Substitutions in a nanobody against an Fe-S metabolism associated domain-containing protein

Target sequence: MISEALQDIIQELAEIEDRMERFEFIFDLADDVPELPLEAWSDDNRVKGCQSQAHLEVSLENNRVLLRGGADARLVQGLMGLLALGMHDQPLAVARAMTVDHIKEAGVLNSLTPSRSNGVRTMFDMITQRLEAMSDGE

Starting nanobody: EVQLVESGGGLVQAGGSLGLSCSASGLTFSSRITGWYRQAPGKQREFVARIGVFGRTEYADTVKGRFTISRDNAKNTVYLQMNSLKPEDTAVYYCSSRNFRREEYWGQGTLVTVSS

The predicted pose of the binder on its target:
Amino acid sequence: MISEALQDIIQELAEIEDRMERFEFIFDLADDVPELPLEAWSDDNRVKGCQSQAHLEVSLENNRVLLRGGADARLVQGLMGLLALGMHDQPLAVARAMTVDHIKEAGVLNSLTPSRSNGVRTMFDMITQRLEAMSDGE
Amino acid sequence: EVQLVESGGGLVQAGGSLGLSCSASGLTFSSRITGWYRQAPGKQREFVARIGVFGRTEYADTVKGRFTISRDNAKNTVYLQMNSLKPEDTAVYYCSSRNFRREEYWGQGTLVTVSS
Repeated sequence: MISEALQDIIQELAEIEDRMERFEFIFDLADDVPELPLEAWSDDNRVKGCQSQAHLEVSLENNRVLLRGGADARLVQGLMGLLALGMHDQPLAVARAMTVDHIKEAGVLNSLTPSRSNGVRTMFDMITQRLEAMSDGE
Repeated sequence: EVQLVESGGGLVQAGGSLGLSCSASGLTFSSRITGWYRQAPGKQREFVARIGVFGRTEYADTVKGRFTISRDNAKNTVYLQMNSLKPEDTAVYYCSSRNFRREEYWGQGTLVTVSS
């Protein structure tokens, strides 16, 4: 079962018909994303295959997933926020229940260019790979 | 039938501490931006503290270092710990919570009186 926060936000987004209102919603999320400050950006935390410069850190503390993110574009930061709703400060099992299809349900991907849609998938793939590595270890 | 209920207000001596709670029914704080505002008699309501969906906190300059906002998602409760209280902190304190579509709810308020 995905997080309650993500379920609520998907439902709210699905009720928005206007594309610009939908982007404003995403931009509001960008302001609240746990920040990975610029001085912490490195090749290790860079999202590979994303046209924007985007950086993500994933950690596990007390069986809860913690995300920090930063990007050079506000829309990308907001898309990180959507992923964080399903994963940040969630039990590992809850975070792993999220799929890219949940973002589709909210109508977000059909509002994006193919390049930006691919960026969401690469960010999601990176987080998922990191979470799988954590489930094998401590 | 959304309700926000503040508790913990009362009379306290200057320099003292007081903890406020805001409990909710009909909504979940984990997907919302929630905060505290206060209104002294004859004054405009002013921002005190806010906690975002991911736990980022913001404070009015007048309370920084003295007040701490926190949230317990399991209990669906937001707290305001107020330390080093001053007579100018006397006010009715309101809990407010909004989603990203700006649908906003307010509690009825709890009175905090700080005597010198």

The site is a mostly helical surface where hydrophobic side chains lie among many acidic ones. In CDR1 of the nanobody, numbered sequentially along its chain, Thr28 hydrogen-bonds to target Glu4, while Ser31 rests on target Ala5 and hydrogen-bonds to Asp8. In CDR2, Phe54 sits among the target's Asp32, Val33, Pro34, Gly81, Ala84, Leu85 and His88. In CDR3, Phe100 lies against target Ile9, Phe25, Asp28 and Leu29, and Arg102 forms a salt bridge with Asp28.

None of these nanobodies has been made or assayed, so all structures and binding outcomes are computed. Each trial makes its substitutions in the current lead, the best nanobody so far, and is judged against it.

The first trial changes valine 53 to leucine, arginine 56 to glycine and asparagine 99 to tyrosine. If tested, this variant should come out behind the starting design. In the original, Val53 makes a backbone hydrogen bond with target Asp32, Arg56 bonds to the backbone of target Asp31, and Asn99 leans on Glu12. The variant finds no reliable placement, so the contacts cannot tell us which substitution is responsible.

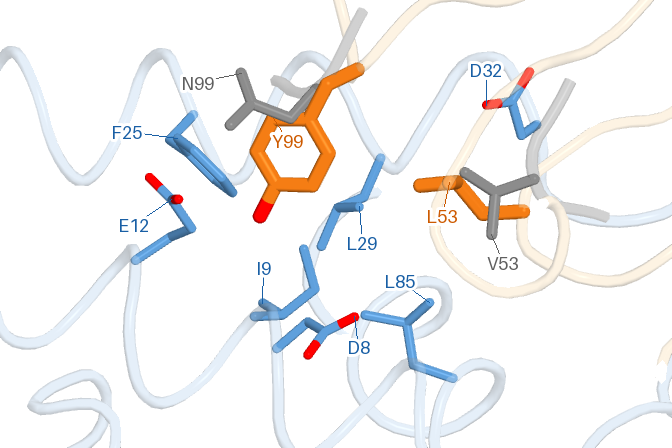
Asparagine 99 to tyrosine and valine 53 to leucine near target Glu12 and Asp32, with old side chains gray, new ones orange and target residues blue. In every panel, a dashed line is a polar contact in that particular model; the description keeps to bonds found in a majority of the models.

Next come serine 31 to leucine and phenylalanine 54 to tyrosine. The predicted effect on binding is strongly unfavorable, and the complex cannot be modelled with confidence. Leucine lacks the hydroxyl that reaches target Asp8, while tyrosine adds one to a ring in largely nonpolar surroundings. Either could matter.

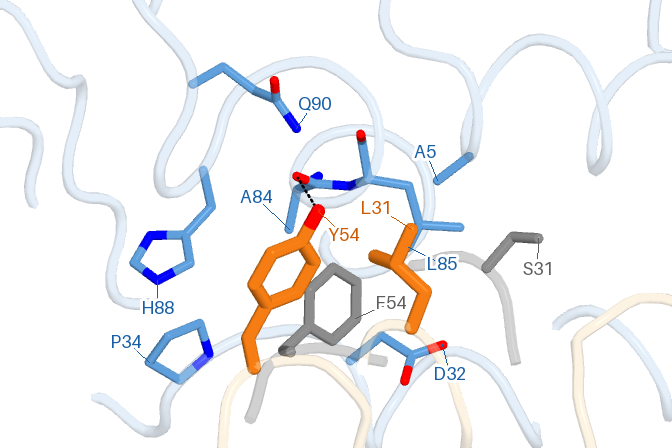
Phenylalanine 54 to tyrosine and serine 31 to leucine, with target Ala5, Pro34, Leu85 and His88.

With phenylalanine 100 to tyrosine in place, predicted binding rises. The ring keeps its contacts with target Ile9, Phe25, Asp28 and Leu29 and gains a hydrogen bond to Asp32, although the nanobody's Val53 loses its own bond to that residue. The hydroxyl probably pays because it finds a carboxylate at the edge of the hydrophobic patch. This variant becomes the current lead.

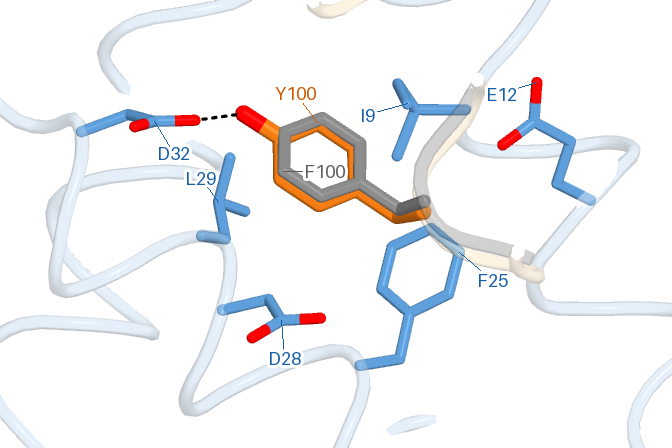
Phenylalanine 100 to tyrosine among target Ile9, Phe25, Leu29 and Asp32.

The following trial pairs serine 31 to asparagine with tyrosine 100 to leucine. One would expect this variant to bind far more weakly than the current lead. Both side chains that hydrogen-bond to target Asp8 and Asp32 are replaced, but no dependable pose emerges to show which matters more.

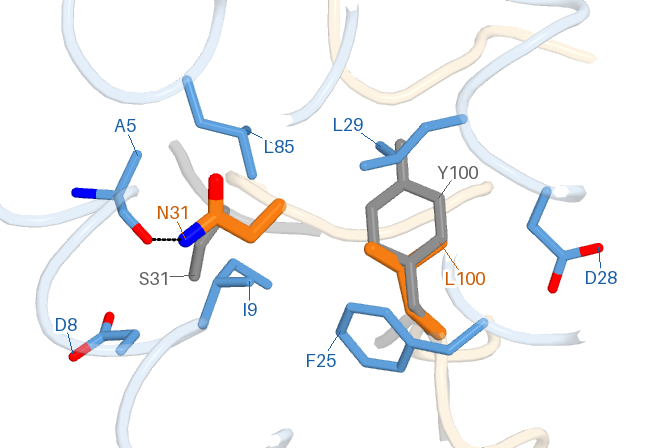
Tyrosine 100 to leucine and serine 31 to asparagine, with target Asp8, Ile9, Phe25 and Leu29.

If serine 31 to threonine is tested alone, it should fall behind the current lead. Threonine still touches target Ala5 and Asp8, but the hydrogen bond to Asp8 disappears. Perhaps the added methyl turns the hydroxyl away, with no new packing to compensate.

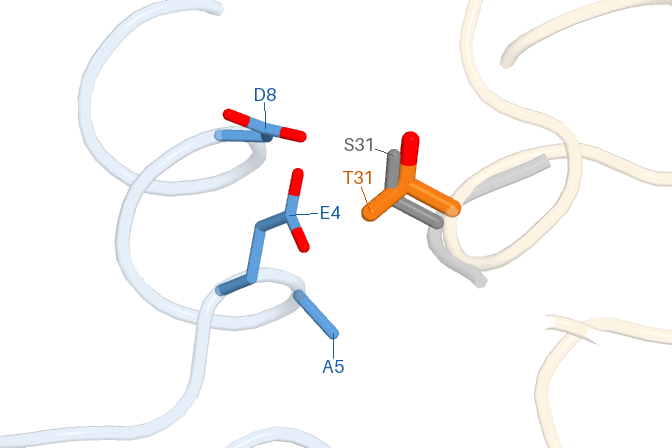
Serine 31 to threonine beside target Glu4, Ala5 and Asp8.

For serine 30 to lysine with serine 31 to asparagine, the computed effect is unfavorable. Ser30 only grazes target Glu4 and Ala5, and lysine finds no lasting partner. Asn31 keeps Ala5 but loses Asp8. The nanobody's Arg56 and Arg98 gain salt bridges to target Glu35 and Asp28, yet Phe54 leaves Leu29 and Gly81, and Asn99 leaves Glu12. The new ion pairs apparently do not cover the losses.

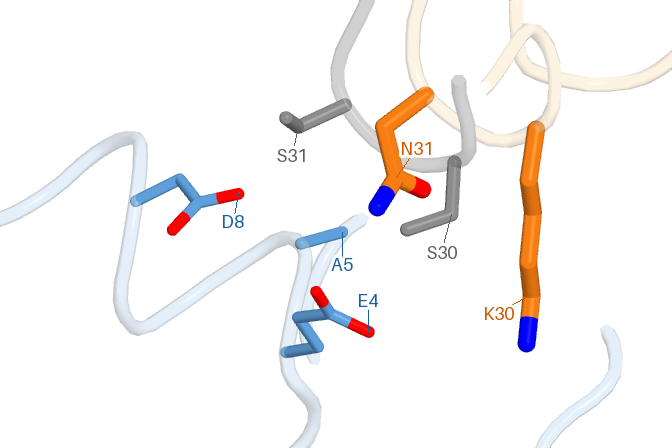
Serine 31 to asparagine and serine 30 to lysine near target Glu4, Ala5 and Asp8.

With valine 53 to isoleucine and phenylalanine 54 to arginine in place, predicted binding falls sharply, and no convincing complex forms. Val53 merely brushes target Asp32 and Leu85, whereas Phe54 is extensively packed. A charged group in that hydrophobic pocket is the likelier problem, though the trial does not isolate it.

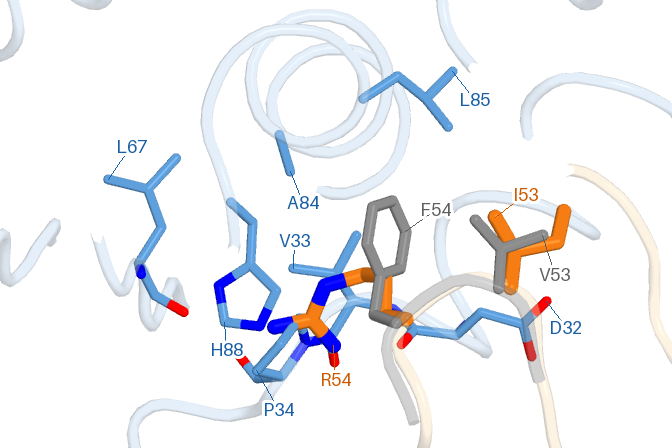
Phenylalanine 54 to arginine and valine 53 to isoleucine, laid onto the earlier pose beside target Asp32, Pro34, Leu85 and His88.

Now take serine 31 to glycine with tyrosine 100 to phenylalanine. One would expect much weaker binding than the current lead's, and the placement is uncertain. The hydroxyls serving target Asp8 and Asp32 are both gone. Since this variant differs from the starting design only by Gly31, the missing side chain at 31 probably contributes.

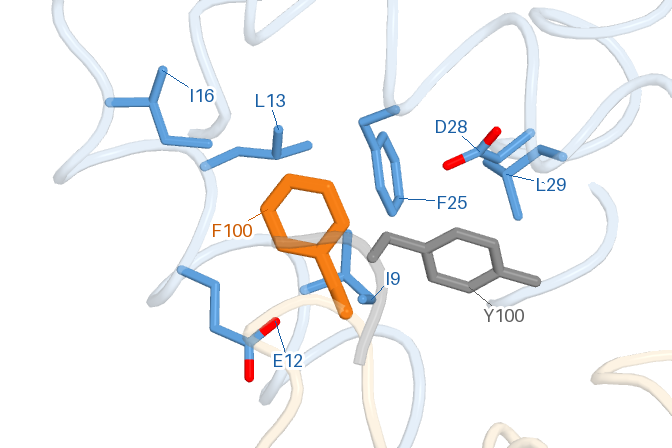
Tyrosine 100 to phenylalanine beside target Ile9, Phe25, Asp28 and Leu29.

If serine 31 to threonine, asparagine 99 to aspartate and tyrosine 100 to arginine are tested together, they should finish far behind the current lead. Thr31 alone costs less, which implicates the CDR3 pair. Asp99 would bring negative charge toward target Glu12, and Arg100 would put a charge against Ile9 and Phe25, but there is no trustworthy pose to confirm either idea.

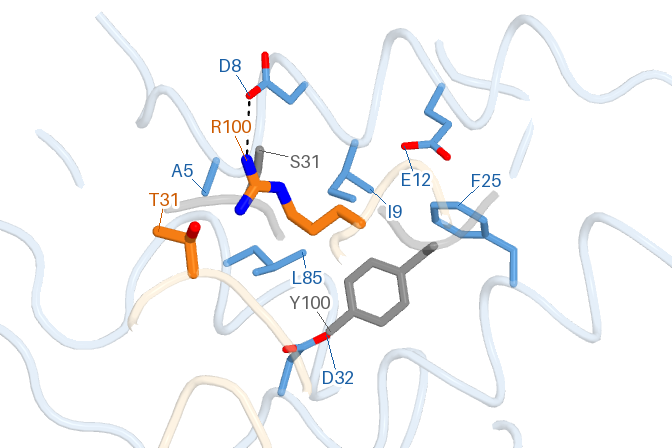
Tyrosine 100 to arginine and serine 31 to threonine, with target Asp8, Ile9, Phe25 and Asp32.

For isoleucine 33 to leucine, the predicted effect is roughly neutral. Both isomers only skim target Asp32, so the interface has little to distinguish them by. The current lead keeps isoleucine.

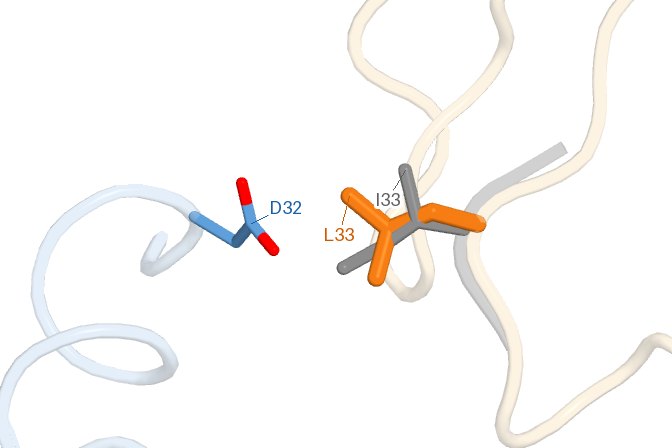
Isoleucine 33 to leucine near target Asp32.

With arginine 98 to tyrosine in place, modelled binding stays about level. Neither side chain holds a persistent contact with the target, which suggests that the charge contributes little in this pose. Arginine is retained.

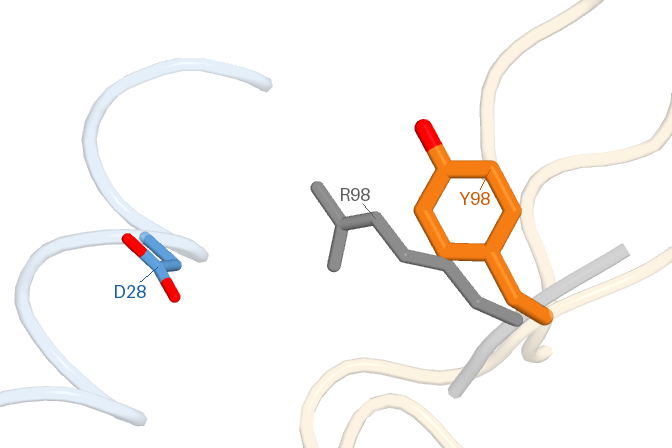
Arginine 98 to tyrosine near target Asp28.

Another trial combines serine 31 to threonine with arginine 101 to glycine. One would expect it to bind more weakly than the current lead. Arg101 lies along target Glu12, Ile16 and Phe25 and forms salt bridges with Glu15 and Glu21, while glycine leaves only faint contact with Glu12 and Phe25. Thr31 touches only Ala5, and the nanobody's Asn99 loses Glu12. Removing the arginine looks costly, but Thr31 is unfavorable by itself, so glycine's share is unclear.

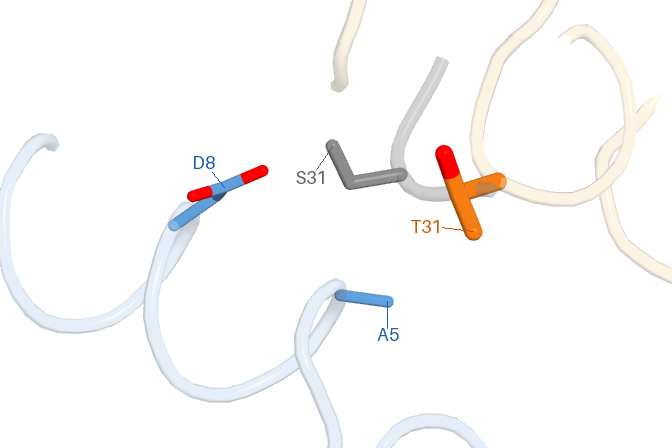
Serine 31 to threonine against target Ala5 and Asp8.

If isoleucine 33 to glycine, phenylalanine 54 to asparagine and arginine 101 to proline are tested, the variant should trail the current lead by a wide margin. It has no credible pose. The ring in the CDR2 pocket and the salt bridges to target Glu15 and Glu21 are removed together, and glycine and proline may also disturb the loops.

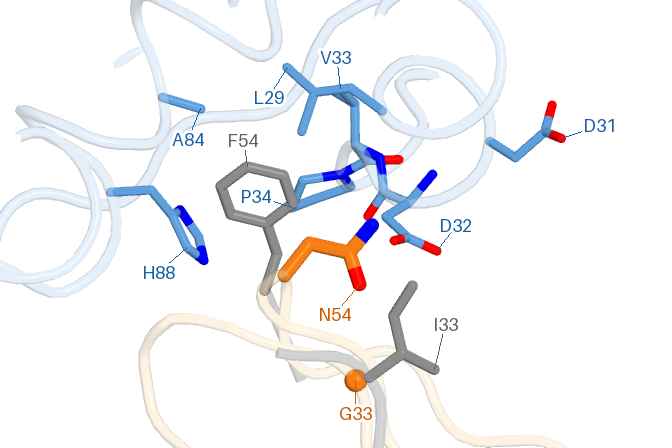
Phenylalanine 54 to asparagine and isoleucine 33 to glycine, laid onto the earlier pose near target Asp32, Val33, Pro34 and His88.

For tyrosine 100 to tryptophan, the computed effect is unfavorable. The indole lacks the hydroxyl that reaches target Asp32 and may be too bulky for the space by Ile9, Phe25 and Leu29. This remains an inference, because the variant cannot be placed reliably.

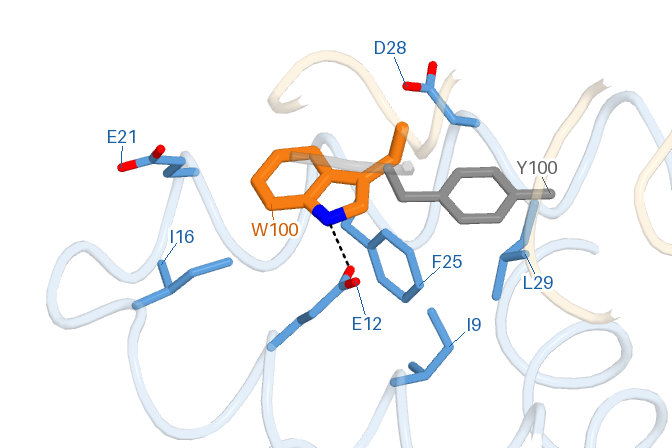
Tyrosine 100 to tryptophan among target Ile9, Phe25, Asp28 and Leu29.

With serine 31 to leucine and glycine 52 to arginine in place, predicted binding rises. Gly52 has no stable contact, but arginine lies against target Asp31 and Asp32, forms salt bridges with Asp28 and Asp32, and hydrogen-bonds to the Asp28 backbone. The nanobody's Val53 now packs against Asp32 and regains its backbone bond there, and Arg98 pairs with Asp28. Meanwhile Phe54 loses target Leu29, Val33 and Pro34, and Leu31 keeps only Ala5.

A cation among these aspartates is the plausible source of the gain, though it is not tried alone. Leu31 is evidently tolerable here, which casts more suspicion on Tyr54 in their earlier pairing. Both substitutions enter the current lead.

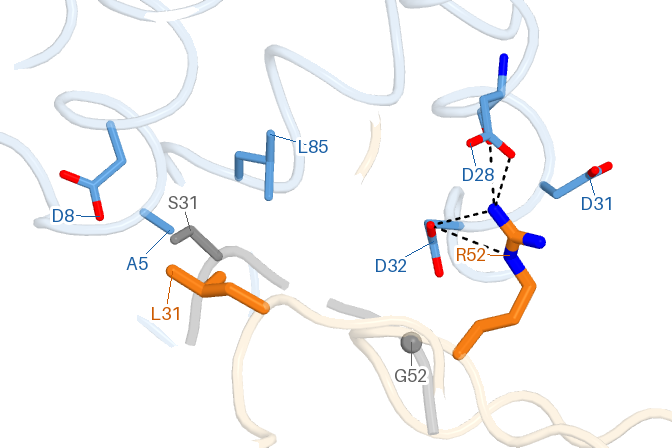
Serine 31 to leucine and glycine 52 to arginine, with target Ala5, Asp28, Asp31 and Asp32.

Then come threonine 28 to histidine, serine 30 to alanine and tyrosine 100 to valine. One would expect this variant to bind more tightly than the current lead, and the pose shifts. Thr28 no longer holds a regular contact by this stage, whereas His28 packs against target Glu4 and Ala5 and hydrogen-bonds to Asp8. Ala30 just grazes Ala5, where Ser30 has no firm partner. Val100 gives up tyrosine's contacts with target Asp28, Leu29 and Asp32, keeps Ile9 and Phe25, and adds Leu13 and Glu12, with a backbone hydrogen bond to Glu12.

The nanobody's Leu31 now reaches target Leu6, Ile9 and Leu85, while Arg52 lets go of Asp28 and Asp31. The smaller residue at 100 may let the nanobody settle differently, burying Leu31 as His28 takes over Asp8, but no single substitution can be credited. All three are kept.

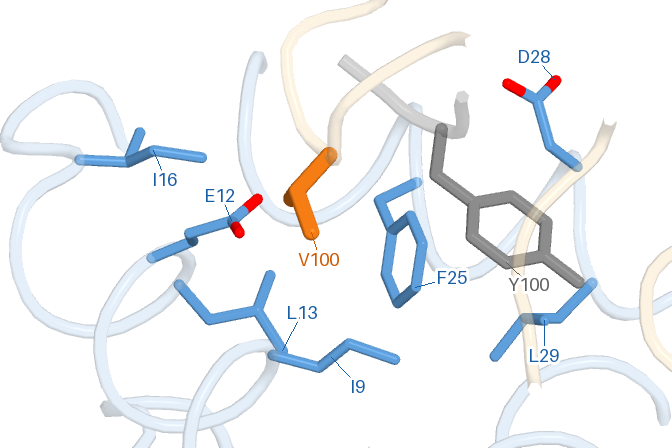
Tyrosine 100 to valine among target Ile9, Glu12, Leu13 and Phe25.

This is the best design overall, carrying His28, Ala30, Leu31, Arg52 and Val100. It is predicted to bind far better than the starting nanobody, with a confidently modelled interface.

Final nanobody: EVQLVESGGGLVQAGGSLGLSCSASGLHFALRITGWYRQAPGKQREFVARIRVFGRTEYADTVKGRFTISRDNAKNTVYLQMNSLKPEDTAVYYCSSRNVRREEYWGQGTLVTVSS

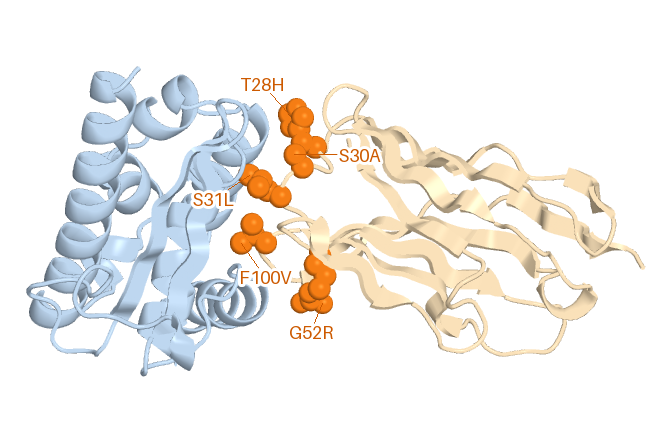
The final complex, with the target pale blue, the nanobody pale orange and side chains that differ from the start as orange spheres.

The predictions favor hydrophobic anchors surrounded by partners for the target's carboxylates. Phe54 fills the pocket by target Val33, Pro34, Ala84, Leu85 and His88, with Val53 alongside on Leu29 and Asp32. Leu31 covers target Ala5, Leu6, Ile9 and Leu85, and Val100 meets Ile9, Leu13 and Phe25. Around them, the nanobody's Arg32 pairs with target Glu12, Arg52 with Asp32, Arg101 with Glu21, and Arg102 with Glu24 and Asp28, while His28 hydrogen-bonds to Asp8.

The preferred side chains seem to depend on the pose: serine at 31 and tyrosine at 100 suit the earlier arrangement, while leucine and valine suit the shifted one with His28. The models argue against tryptophan at 100 and against giving up the Asp8 bond with nothing in return. More tentatively, since these changes come only in combinations, they discourage more polar residues at 54, charge at 100 and removing Arg101. Positive charge appears useful where it reaches a carboxylate and stays out of the hydrophobic contacts.